Worked Problems in Binding an Integrase Arm-Type Domain with an Antibody Fv

The target is an integrase arm-type DNA-binding domain-containing protein from Enterobacteriaceae, and the binder is an antibody Fv made of a VH and a VL chain.

Target sequence: MAVLTPPLSASEVQKAKPAAKDYELFDGQGLTLFVRTTGKKIWRFRYKRPGSTTRTTITLGYYPVMSLASARTLHAEKLALLVQGG

Starting design, each chain numbered sequentially from its first residue: VH: QVQLVESGGGLVQPGRSLRLSCAASGFTFSDYWMHWVRQVPGKGLEWVSGIFLDGSSTVYADFVKGRFTIARDNAKNSLFLQMNSLRAEDTALYYCAKFPYYSGNPDYYSSVWGQGTTVTVSS VL: AIQMTQSPSSLSASVGDRVTITCRTSQTEYPEINWYQQKPGKAPKLLIYDVSNLASGVPSRFSGSGYGTDFTLTISSLQPEDFATYFCQQEDNGDSAFGQGTKVEIK

Folding the sequences together gives this model.
């Protein structure tokens, strides 16, 4: 089933507040913003390796040094490598 | 002026209870996790408990779980530690503390500690 | 629970020396490491937050670094006022832990 949530806005990323537990916000195609209870925000890419039934998560970078736009650029590069057989 | 002031320490017998208080001023108390940290004189720092911004979540060190209860009253800028079933090893200086918090405002990256209140548990 | 192992437990150094204190954490992902200085009879003072960020008003001779599970506080040129005990701290989901402390004595 495809993810139905809309993409994040830069404002949503900036304004995301910590909760009592770590949580994720979703931008689509496995790109997430991981929000720590301390307020630290981490870009992650969650995907399945070819032939695997389990998801793998990798860290792309840290907000705000890595902007939403920069995170999307790196995500697109990683996704392209996965399609090529990575 | 940013300040935390602890009170309620004292000498108590093992098995008894004591309630610590911490008064906060000079910052927006309800924006932060608040914590209790203890220290035996000449020894290291030992984290005791933490409480989320609105009080909806609490976390405890294993050695106090089931005996201590952390609470906060954001309307009064106050933090509390209810200490039940006290033991000799609970003897320490107890600090109220705010740790760094990463919310995009540089003032949130500070850490604030009180002077501590002494708890002595002795027969 | 987070476990922090700090070393050395104490050291002696001369004014001007480079001092390195190491902290190892049991937490494997996104450790948020803070460093504190504590002088006798005083509350701890924040030096470094989130691994490598210098806290306001802290001299630039203090720096933090690390990755994975290993983190370091460095004093590039030890000064007489740096005689103190130093602690690392990690936070995770409201949980926290401190290292055992490193007492720095000046020869």
């Amino acid at each position: 089933m495809a993810v139905l949530t809309p993409p994040l806005s830069a404002s949503e990323v900036q304004k995301a507040k910590p909760a009592a537990k770590d949580y994720e916000l979703f931008d689509g195609q496995g790109l997430t913003l991981f929000v720590r209870t301390t307020g630290k925000k981490i870009w992650r890419f969650r995907y399945k390796r070819p032939g695997s039934t389990t998801r793998t998560t990798i860290t792309l970078g840290y907000y705000p040094v890595m902007s939403l736009a920069s995170a999307r650029t790196l995500h697109a590069e990683k996704l392209a490598l996965l399609v090529q057989g990575g | 002026q940013v300040q935390l002031v602890e009170s309620g320490g004292g000498l108590v017998q093992p098995g008894r209870s004591l309630r610590l208080s911490c008064a906060a001023s000079g910052f927006t108390f309800s924006d932060y996790w608040m914590h209790w940290v203890r220290q035996v004189p000449g020894k290291g720092l030992e984290w005791v408990s933490g409480i989320f911004l609105d009080g909806s979540s609490t976390v405890y060190a294993d050695f106090v779980k089931g005996r201590f209860t952390i609470a906060r009253d954001n309307a009064k800028n106050s933090l509390f530690l209810q200490m039940n079933s006290l033991r000799a090893e609970d003897t320490a200086l107890y600090y109220c503390a705010k740790f760094p918090y990463y919310s995009g405002n540089p003032d949130y990256y500070s850490s604030v500690w009180g002077q501590g209140t002494t708890v002595t548990v002795s027969s | 629970a987070i476990q922090m192992t700090q070393s050395p437990s104490s050291l002696s150094a001369s004014v001007g020396d480079r001092v390195t204190i190491t902290c190892r954490t049991s937490q494997t992902e996104y450790p948020e490491i803070n460093w504190y200085q504590q002088k006798p009879g005083k509350a701890p003072k924040l030096l470094i937050y989130d691994v490598s960020n210098l806290a306001s008003g802290v001299p630039s001779r203090f720096s933090g670094s690390g990755y994975g599970t290993d983190f370091t506080l460095t004093i590039s040129s030890l000064q007489p006022e740096d005689f103190a005990t130093y602690f690392c701290q990690q936070e995770d989901n409201g949980d926290s832990a401190f290292g055992q402390g490193t007492k720095v004595e000046i020869k």

Every structure and every effect below is computed, by comparing how a structure prediction model rates one interface against another; nothing has been measured.

1. Problem: Does N93W in VL undermine what the starting design, the first incumbent, is predicted to do well against the target? Asn93 lies in CDR-L3. Its side chain hydrogen-bonds to the backbone of target Asp22, its own backbone hydrogen-bonds to Thr37, and it packs against Thr37. Solution: Yes, the mutation is predicted to undermine it badly, and the incumbent stays. The mutant has no reliably predicted placement on the target, so no contacts can be read for Trp93. A likely reason is that a large aromatic side chain cannot replace the small polar amide at this spot.

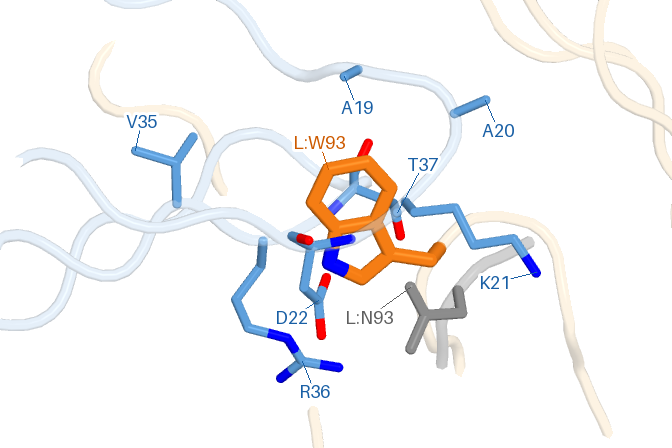
VL N93W, with the old side chain in gray, the new one in orange and target residues in blue, including Asp22 and Thr37; the mutant is laid onto the earlier design's pose. Throughout, dashed lines are the polar contacts of just the one model drawn; the text counts only contacts that most of the models share.

2. Problem: I need a binder predicted to be at least as good as the incumbent. Does the E29D mutant of VL clear that bar? Glu29, in CDR-L1, only grazes target Arg36 and Arg44. Solution: Yes, it is predicted to match the incumbent, though a tie does not displace it, so Glu29 stays. Asp29 keeps the negative charge on a shorter side chain and makes no lasting contact with the target. Probably little changes because the original contact was so slight.

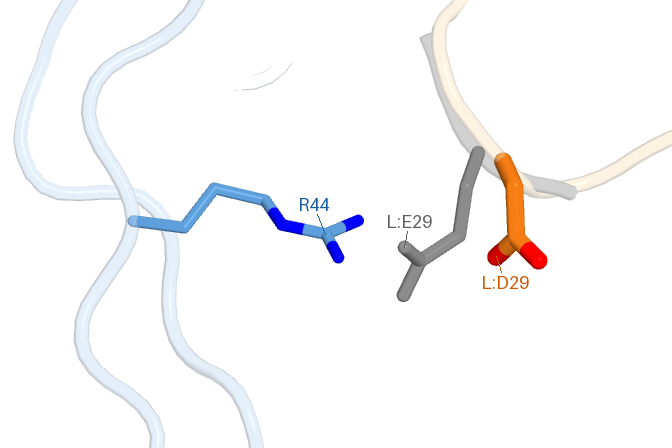
VL E29D beside target Arg44.

3. Problem: What does Y30D in VL do to predicted binding? Tyr30, in CDR-L1, packs on target Phe34, Ile42 and Arg44. Its backbone hydrogen-bonds to Arg36, and it also hydrogen-bonds to Thr59. Solution: It is predicted to strengthen binding, and Asp30 joins the incumbent. The mutant gives up the packing on Phe34 and Arg44 but keeps Ile42, the backbone bond to Arg36 and the bond to Thr59, and adds a hydrogen bond to Tyr62. A plausible reason is that a small acidic residue suits a polar patch flanked by two arginines better than a bulky aromatic ring does.

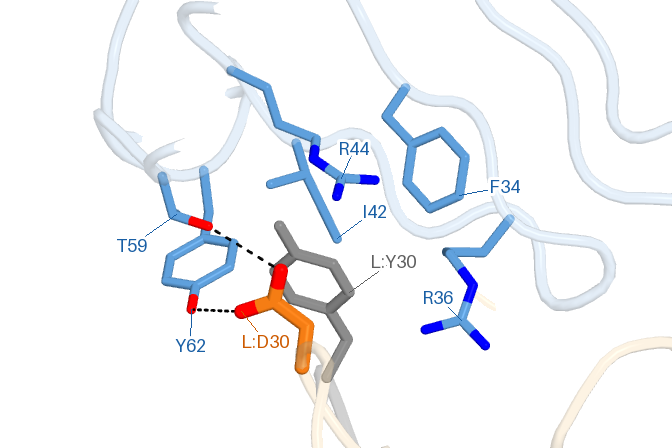
VL Y30D among target residues Phe34, Arg36, Ile42, Arg44, Thr59 and Tyr62.

4. Problem: Would you be able to tell me whether L53Y in VH damages the predicted interface between this binder and the target? Leu53 sits in CDR-H2 and has no lasting contact with the target. Solution: No, predicted binding likely holds, and the incumbent keeps Leu53. Tyr53 reaches target Lys17 and Pro18 but only brushes them. Contacts that light probably add too little to shift the prediction.

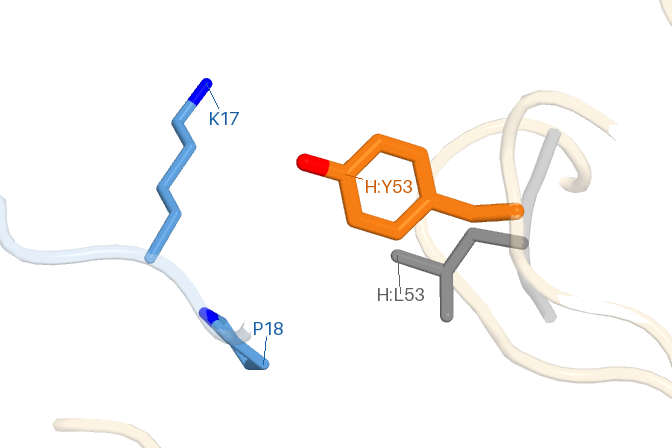
VH L53Y near target Lys17 and Pro18.

5. Problem: If you have time, could you check for me whether N93D in VL gives the target a stronger predicted partner than the incumbent? In the incumbent, Asn93 of CDR-L3 hydrogen-bonds to target Asp22, both to its backbone and to the residue's side chain, and packs on Asp22 and Thr37. Its own backbone hydrogen-bonds to Thr37. Solution: No, the mutant is predicted to be a weaker one, and Asn93 stays. Asp93 keeps the bond to the Asp22 backbone and the backbone bond to Thr37, and it packs on Lys21. It also sets a negative charge close to that of Asp22, and this repulsion is the likely cost.

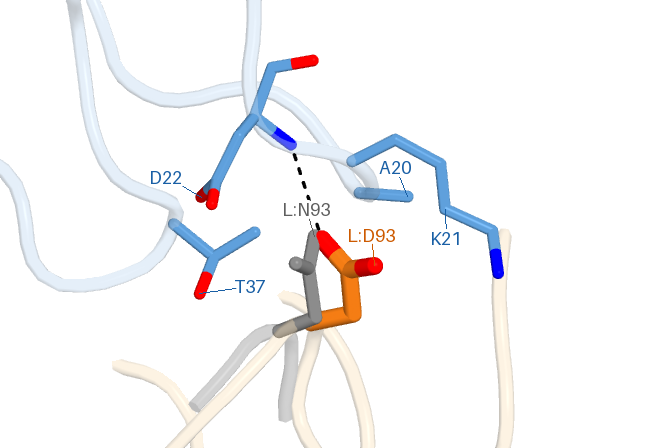
VL N93D with target Ala20, Lys21, Asp22 and Thr37.

6. Problem: Does E91L in VL undermine what the incumbent is predicted to do well against the target? Glu91, in CDR-L3, packs on target Thr38 and makes no other listed contact. Solution: No, it is predicted to build on it, and Leu91 enters the incumbent. Leu91 packs on the same threonine, while nearby VL Asn93 loses one hydrogen bond to Asp22. The contact lists alone do not show a gain. One possible reason is that a nonpolar side chain is more at ease here than a charged one with no opposite charge to pair with.

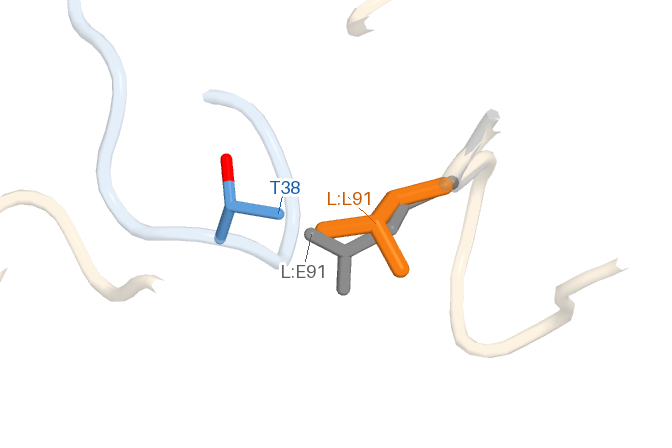
VL E91L against target Thr38.

7. Problem: I need a binder predicted to be at least as good as the incumbent. Does the F52I (VH) + D30Y + E32L + D50P (VL) mutant clear that bar? Phe52, in CDR-H2, packs on target Pro18, Ala19 and Ala20. Asp30, in CDR-L1, holds Arg36, Ile42, Thr59 and Tyr62. Glu32, also in CDR-L1, hydrogen-bonds to Thr38 and packs on Thr38 and Lys40. Asp50, in CDR-L2, forms a salt bridge with Lys40. Solution: No, it is predicted to fall far short, and none of the four is kept. The mutant has no trustworthy predicted pose, so its contacts are unknown. The set strips three acidic side chains from a region facing basic target residues, which may explain much of the loss, but the four effects cannot be separated.

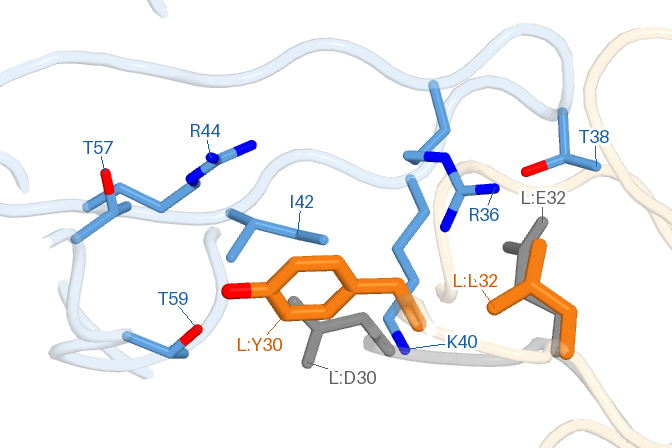
VL D30Y and E32L near target residues including Arg36, Thr38, Lys40 and Arg44, with the mutant laid onto the earlier design's pose.

8. Problem: What does Y32F + L53Y + S57A + S103G, all in VH, do to predicted binding? Tyr32 (CDR-H1) and Ser103 (CDR-H3) have no lasting contact with the target. In CDR-H2, Leu53 grazes Pro18 and Ser57 grazes Ala20. Solution: It is predicted to strengthen binding, and all four mutations join the incumbent. Yet Phe32 and Gly103 still touch nothing lasting, and Tyr53 and Ala57 make the same light contacts as before. VH Tyr102 even loses its packing on Thr38. The contacts do not explain the gain, and it cannot be assigned to any one mutation; L53Y alone made no clear difference in an earlier background.

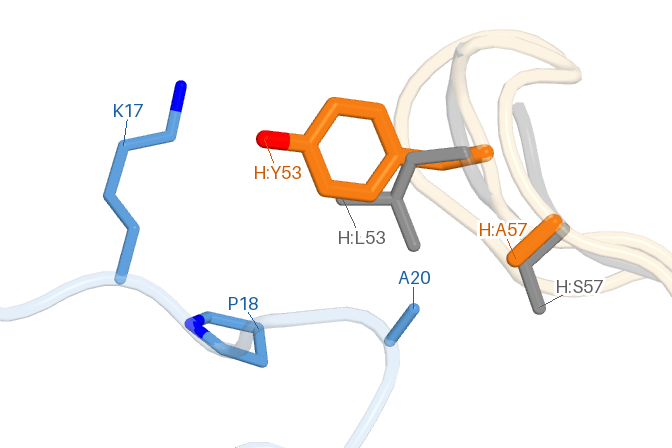
VH L53Y and S57A near target Lys17, Pro18 and Ala20.

9. Problem: Would you be able to tell me whether Y101H in VH damages the predicted interface between this binder and the target? Tyr101, in CDR-H3, packs on target Pro18 and Thr38, and its side chain hydrogen-bonds to the backbone of Thr37. Solution: No, predicted binding likely holds, and the incumbent keeps Tyr101. His101 packs on Thr38 alone, without the Pro18 contact or the hydrogen bond. The lost contacts therefore seem to contribute little to the prediction.

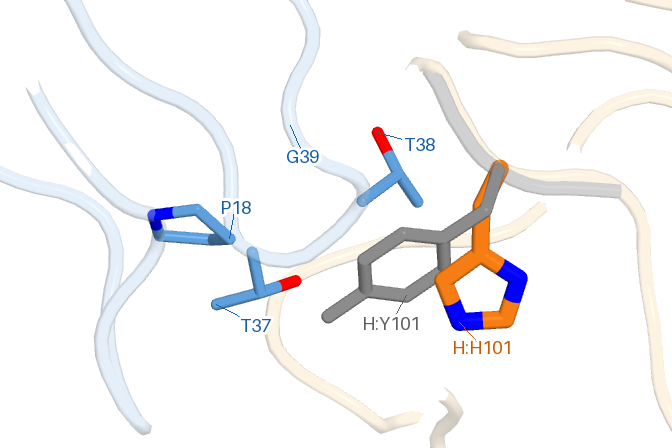
VH Y101H with target Pro18, Thr37, Thr38 and Gly39.

10. Problem: If you have time, could you check for me whether F52L + Y53D + Y101D + Y102K, all in VH, gives the target a stronger predicted partner than the incumbent? Phe52 packs on target Pro18, Ala19 and Ala20, and Tyr53 grazes Pro18. Tyr101 packs on Pro18 and Thr38 and bonds to the Thr37 backbone. Tyr102 pairs backbone to backbone with Thr38 and packs on Gly39 and Lys40. Solution: No, a far weaker one is predicted, and the incumbent is unchanged. No dependable pose is predicted, so the new contacts are unknown. Four aromatic side chains vanish together and a lysine arrives beside Lys40; either could contribute, but the combination does not show which matters most.

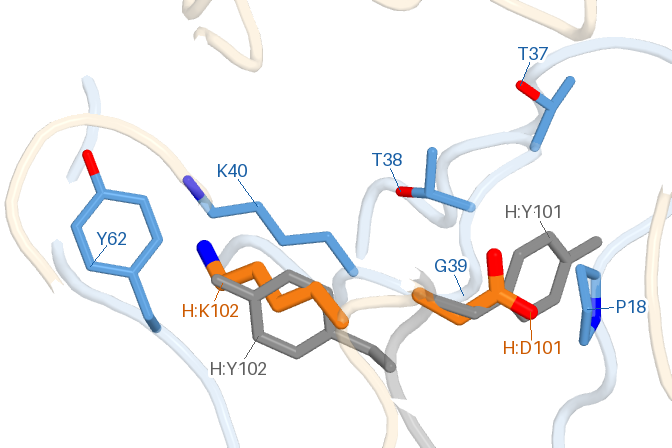
VH Y101D and Y102K near target residues including Pro18, Thr38 and Lys40, with the mutant laid onto the earlier design's pose.

11. Problem: Does Y101E in VH undermine what the incumbent is predicted to do well against the target? Tyr101 still packs on target Pro18 and Thr38 and hydrogen-bonds to the Thr37 backbone. Solution: No, it is predicted to keep pace, and Tyr101 stays. Glu101 merely grazes Thr38. As with histidine, most of the tyrosine's contacts disappear at no clear predicted cost, which suggests that this position is tolerant.

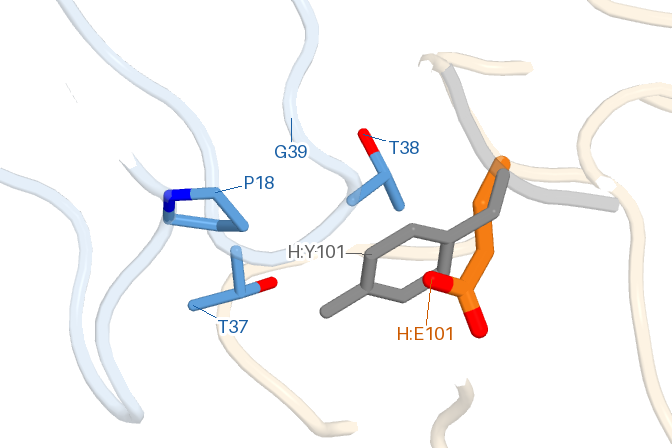
VH Y101E with target Pro18, Thr37, Thr38 and Gly39.

12. Problem: I need a binder predicted to be at least as good as the incumbent. Does the F52Y mutant of VH clear that bar? Phe52 packs on target Pro18, Ala19 and Ala20. Solution: No, it is predicted to fall far short, and Phe52 stays. Tyr52 packs on Ala19 and Ala20 and gains a side-chain hydrogen bond to the Pro18 backbone, but its packing on Pro18 goes. VH Trp33 also loses its hydrogen bond to the Thr37 backbone. The added hydroxyl is probably unwelcome in this largely nonpolar spot.

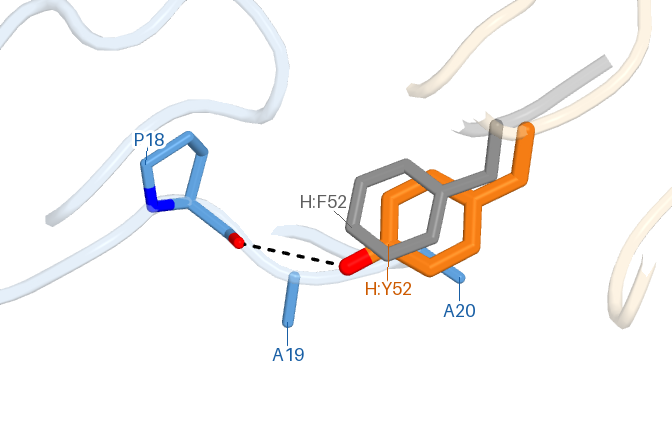
VH F52Y against target Pro18, Ala19 and Ala20.

13. Problem: What does Y102R in VH do to predicted binding? Tyr102, in CDR-H3, shares a backbone-to-backbone hydrogen bond with target Thr38 and packs on Gly39 and Lys40. Solution: It is predicted to weaken binding greatly, and Tyr102 stays. Arg102 retains all of those contacts but brings its positive charge close to Lys40, while VL Asn93 loses its packing on Lys21. Repulsion between like charges is the likely reason.

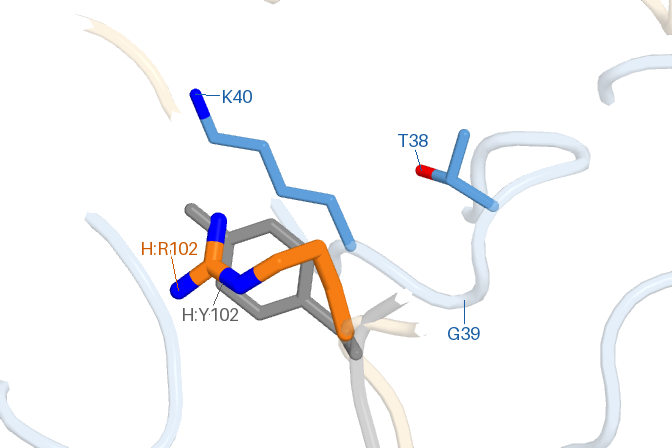
VH Y102R with target Thr38, Gly39 and Lys40.

14. Problem: Would you be able to tell me whether Y101K + S110T (VH) + D92R + N93D (VL) damages the predicted interface between this binder and the target? Tyr101 has the contacts already described, and Ser110, also in CDR-H3, has no lasting one. Asp92, in CDR-L3, forms a salt bridge with target Arg36 but lies near the like-charged Asp22. Asn93 packs on Lys21 and Asp22 and bonds to the Asp22 backbone. Solution: Yes, predicted binding likely suffers, and the incumbent stands. Lys101 grazes Thr38, Thr110 touches nothing lasting, and Arg92 grazes Thr37 with its salt bridge gone. Asp93 keeps a backbone bond to Thr37 but sits near Asp22. New contacts from VH Tyr53 to Pro18 and from the VL Glu29 backbone to Arg36 do not make up for this. N93D also weakened the prediction alone, so it may contribute, but the shares remain unresolved.

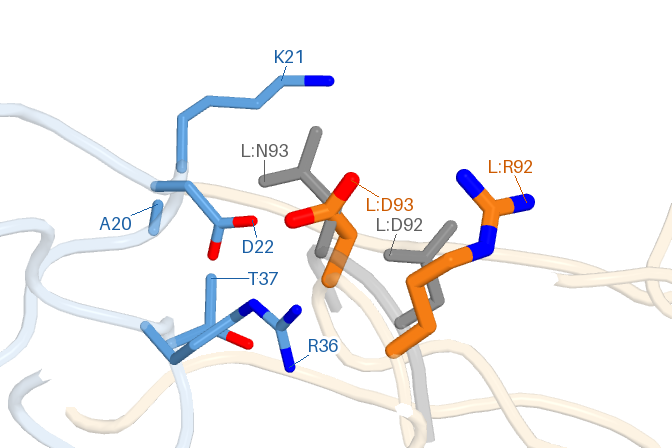
VL D92R and N93D near target Ala20, Lys21, Asp22, Arg36 and Thr37.

15. Problem: If you have time, could you check for me whether Y53Q in VH gives the target a stronger predicted partner than the incumbent? Tyr53, in CDR-H2, grazes target Pro18. Solution: No, a weaker one is predicted, and Tyr53 stays. Gln53 grazes the same proline, so the contacts do not account for the drop. Glutamine's greater polarity beside Pro18 may be part of it, since leucine and tyrosine came out level here in an earlier background.

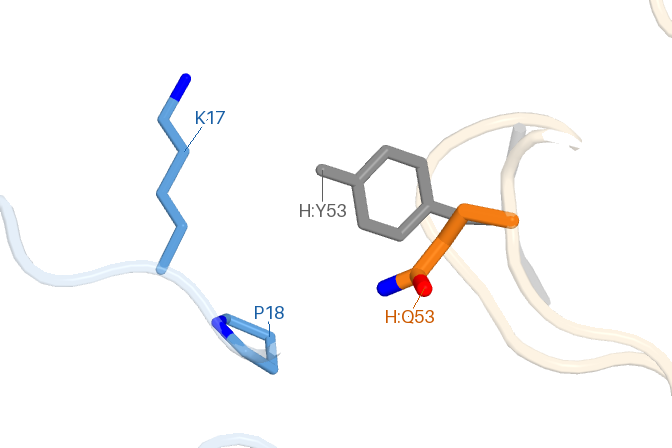
VH Y53Q near target Lys17 and Pro18.

16. Problem: Does D92N in VL undermine what the incumbent is predicted to do well against the target? Asp92 forms a salt bridge with target Arg36 and lies close to the like-charged Asp22. Solution: No, it is predicted to keep pace, and Asp92 stays. Asn92 swaps the salt bridge for a hydrogen bond to Arg36 and removes the charge facing Asp22. The loss and the relief may roughly cancel.

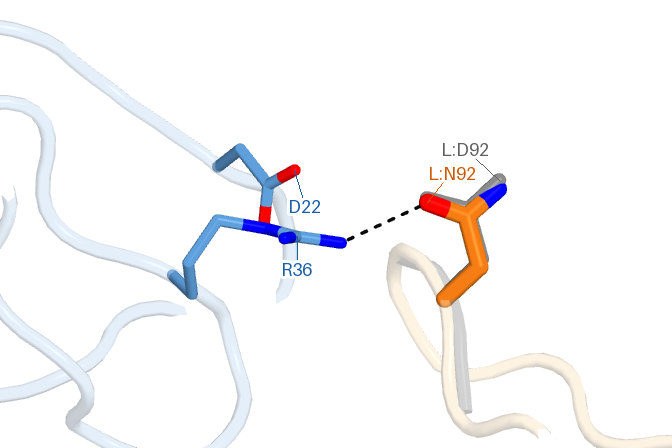
VL D92N with target Asp22 and Arg36.

The overall best is therefore the mutant reached in problem 8: the starting design plus Y30D and E91L in VL and Y32F, L53Y, S57A and S103G in VH. It is predicted to be far better than the start.

Best design: VH: QVQLVESGGGLVQPGRSLRLSCAASGFTFSDFWMHWVRQVPGKGLEWVSGIFYDGSATVYADFVKGRFTIARDNAKNSLFLQMNSLRAEDTALYYCAKFPYYGGNPDYYSSVWGQGTTVTVSS VL: AIQMTQSPSSLSASVGDRVTITCRTSQTEDPEINWYQQKPGKAPKLLIYDVSNLASGVPSRFSGSGYGTDFTLTISSLQPEDFATYFCQQLDNGDSAFGQGTKVEIK

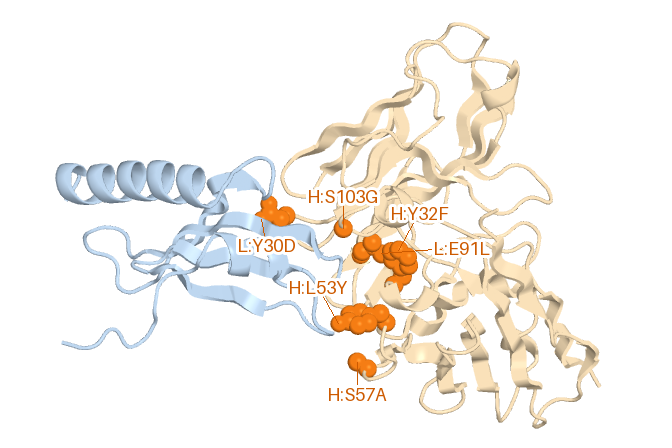
The whole final complex, with the target in pale blue, the binder in pale orange and the side chains that differ from the start as orange spheres.

What this target wants from a binder, as far as the predictions favor anything, is a nonpolar anchor on one side and well-placed acids on the other. At VH 52, they favor phenylalanine against Pro18, Ala19 and Ala20; even one added hydroxyl is costly. At VH 102, they favor tyrosine and disfavor a positive charge near Lys40. VH 101 is forgiving: histidine and glutamate both hold level with tyrosine. At VH 53, tyrosine is preferred to glutamine, though its contact is slight.

In VL, the predictions favor a small acid at position 30, near Arg36 and Arg44, and leucine over glutamate at 91, against Thr38. Position 93 favors asparagine: aspartate sits too near Asp22, and tryptophan fares far worse. At 92, aspartate and asparagine are level, both engaging Arg36. Glu32 and Asp50 face Lys40 and look worth keeping, but they were changed only within a larger set, so their individual worth is untested. The same doubt covers the four VH mutations gained together. Above all, avoid placing like charges beside Lys40 or Asp22, and do not assume that an extra hydrogen bond will repay a disturbed nonpolar contact.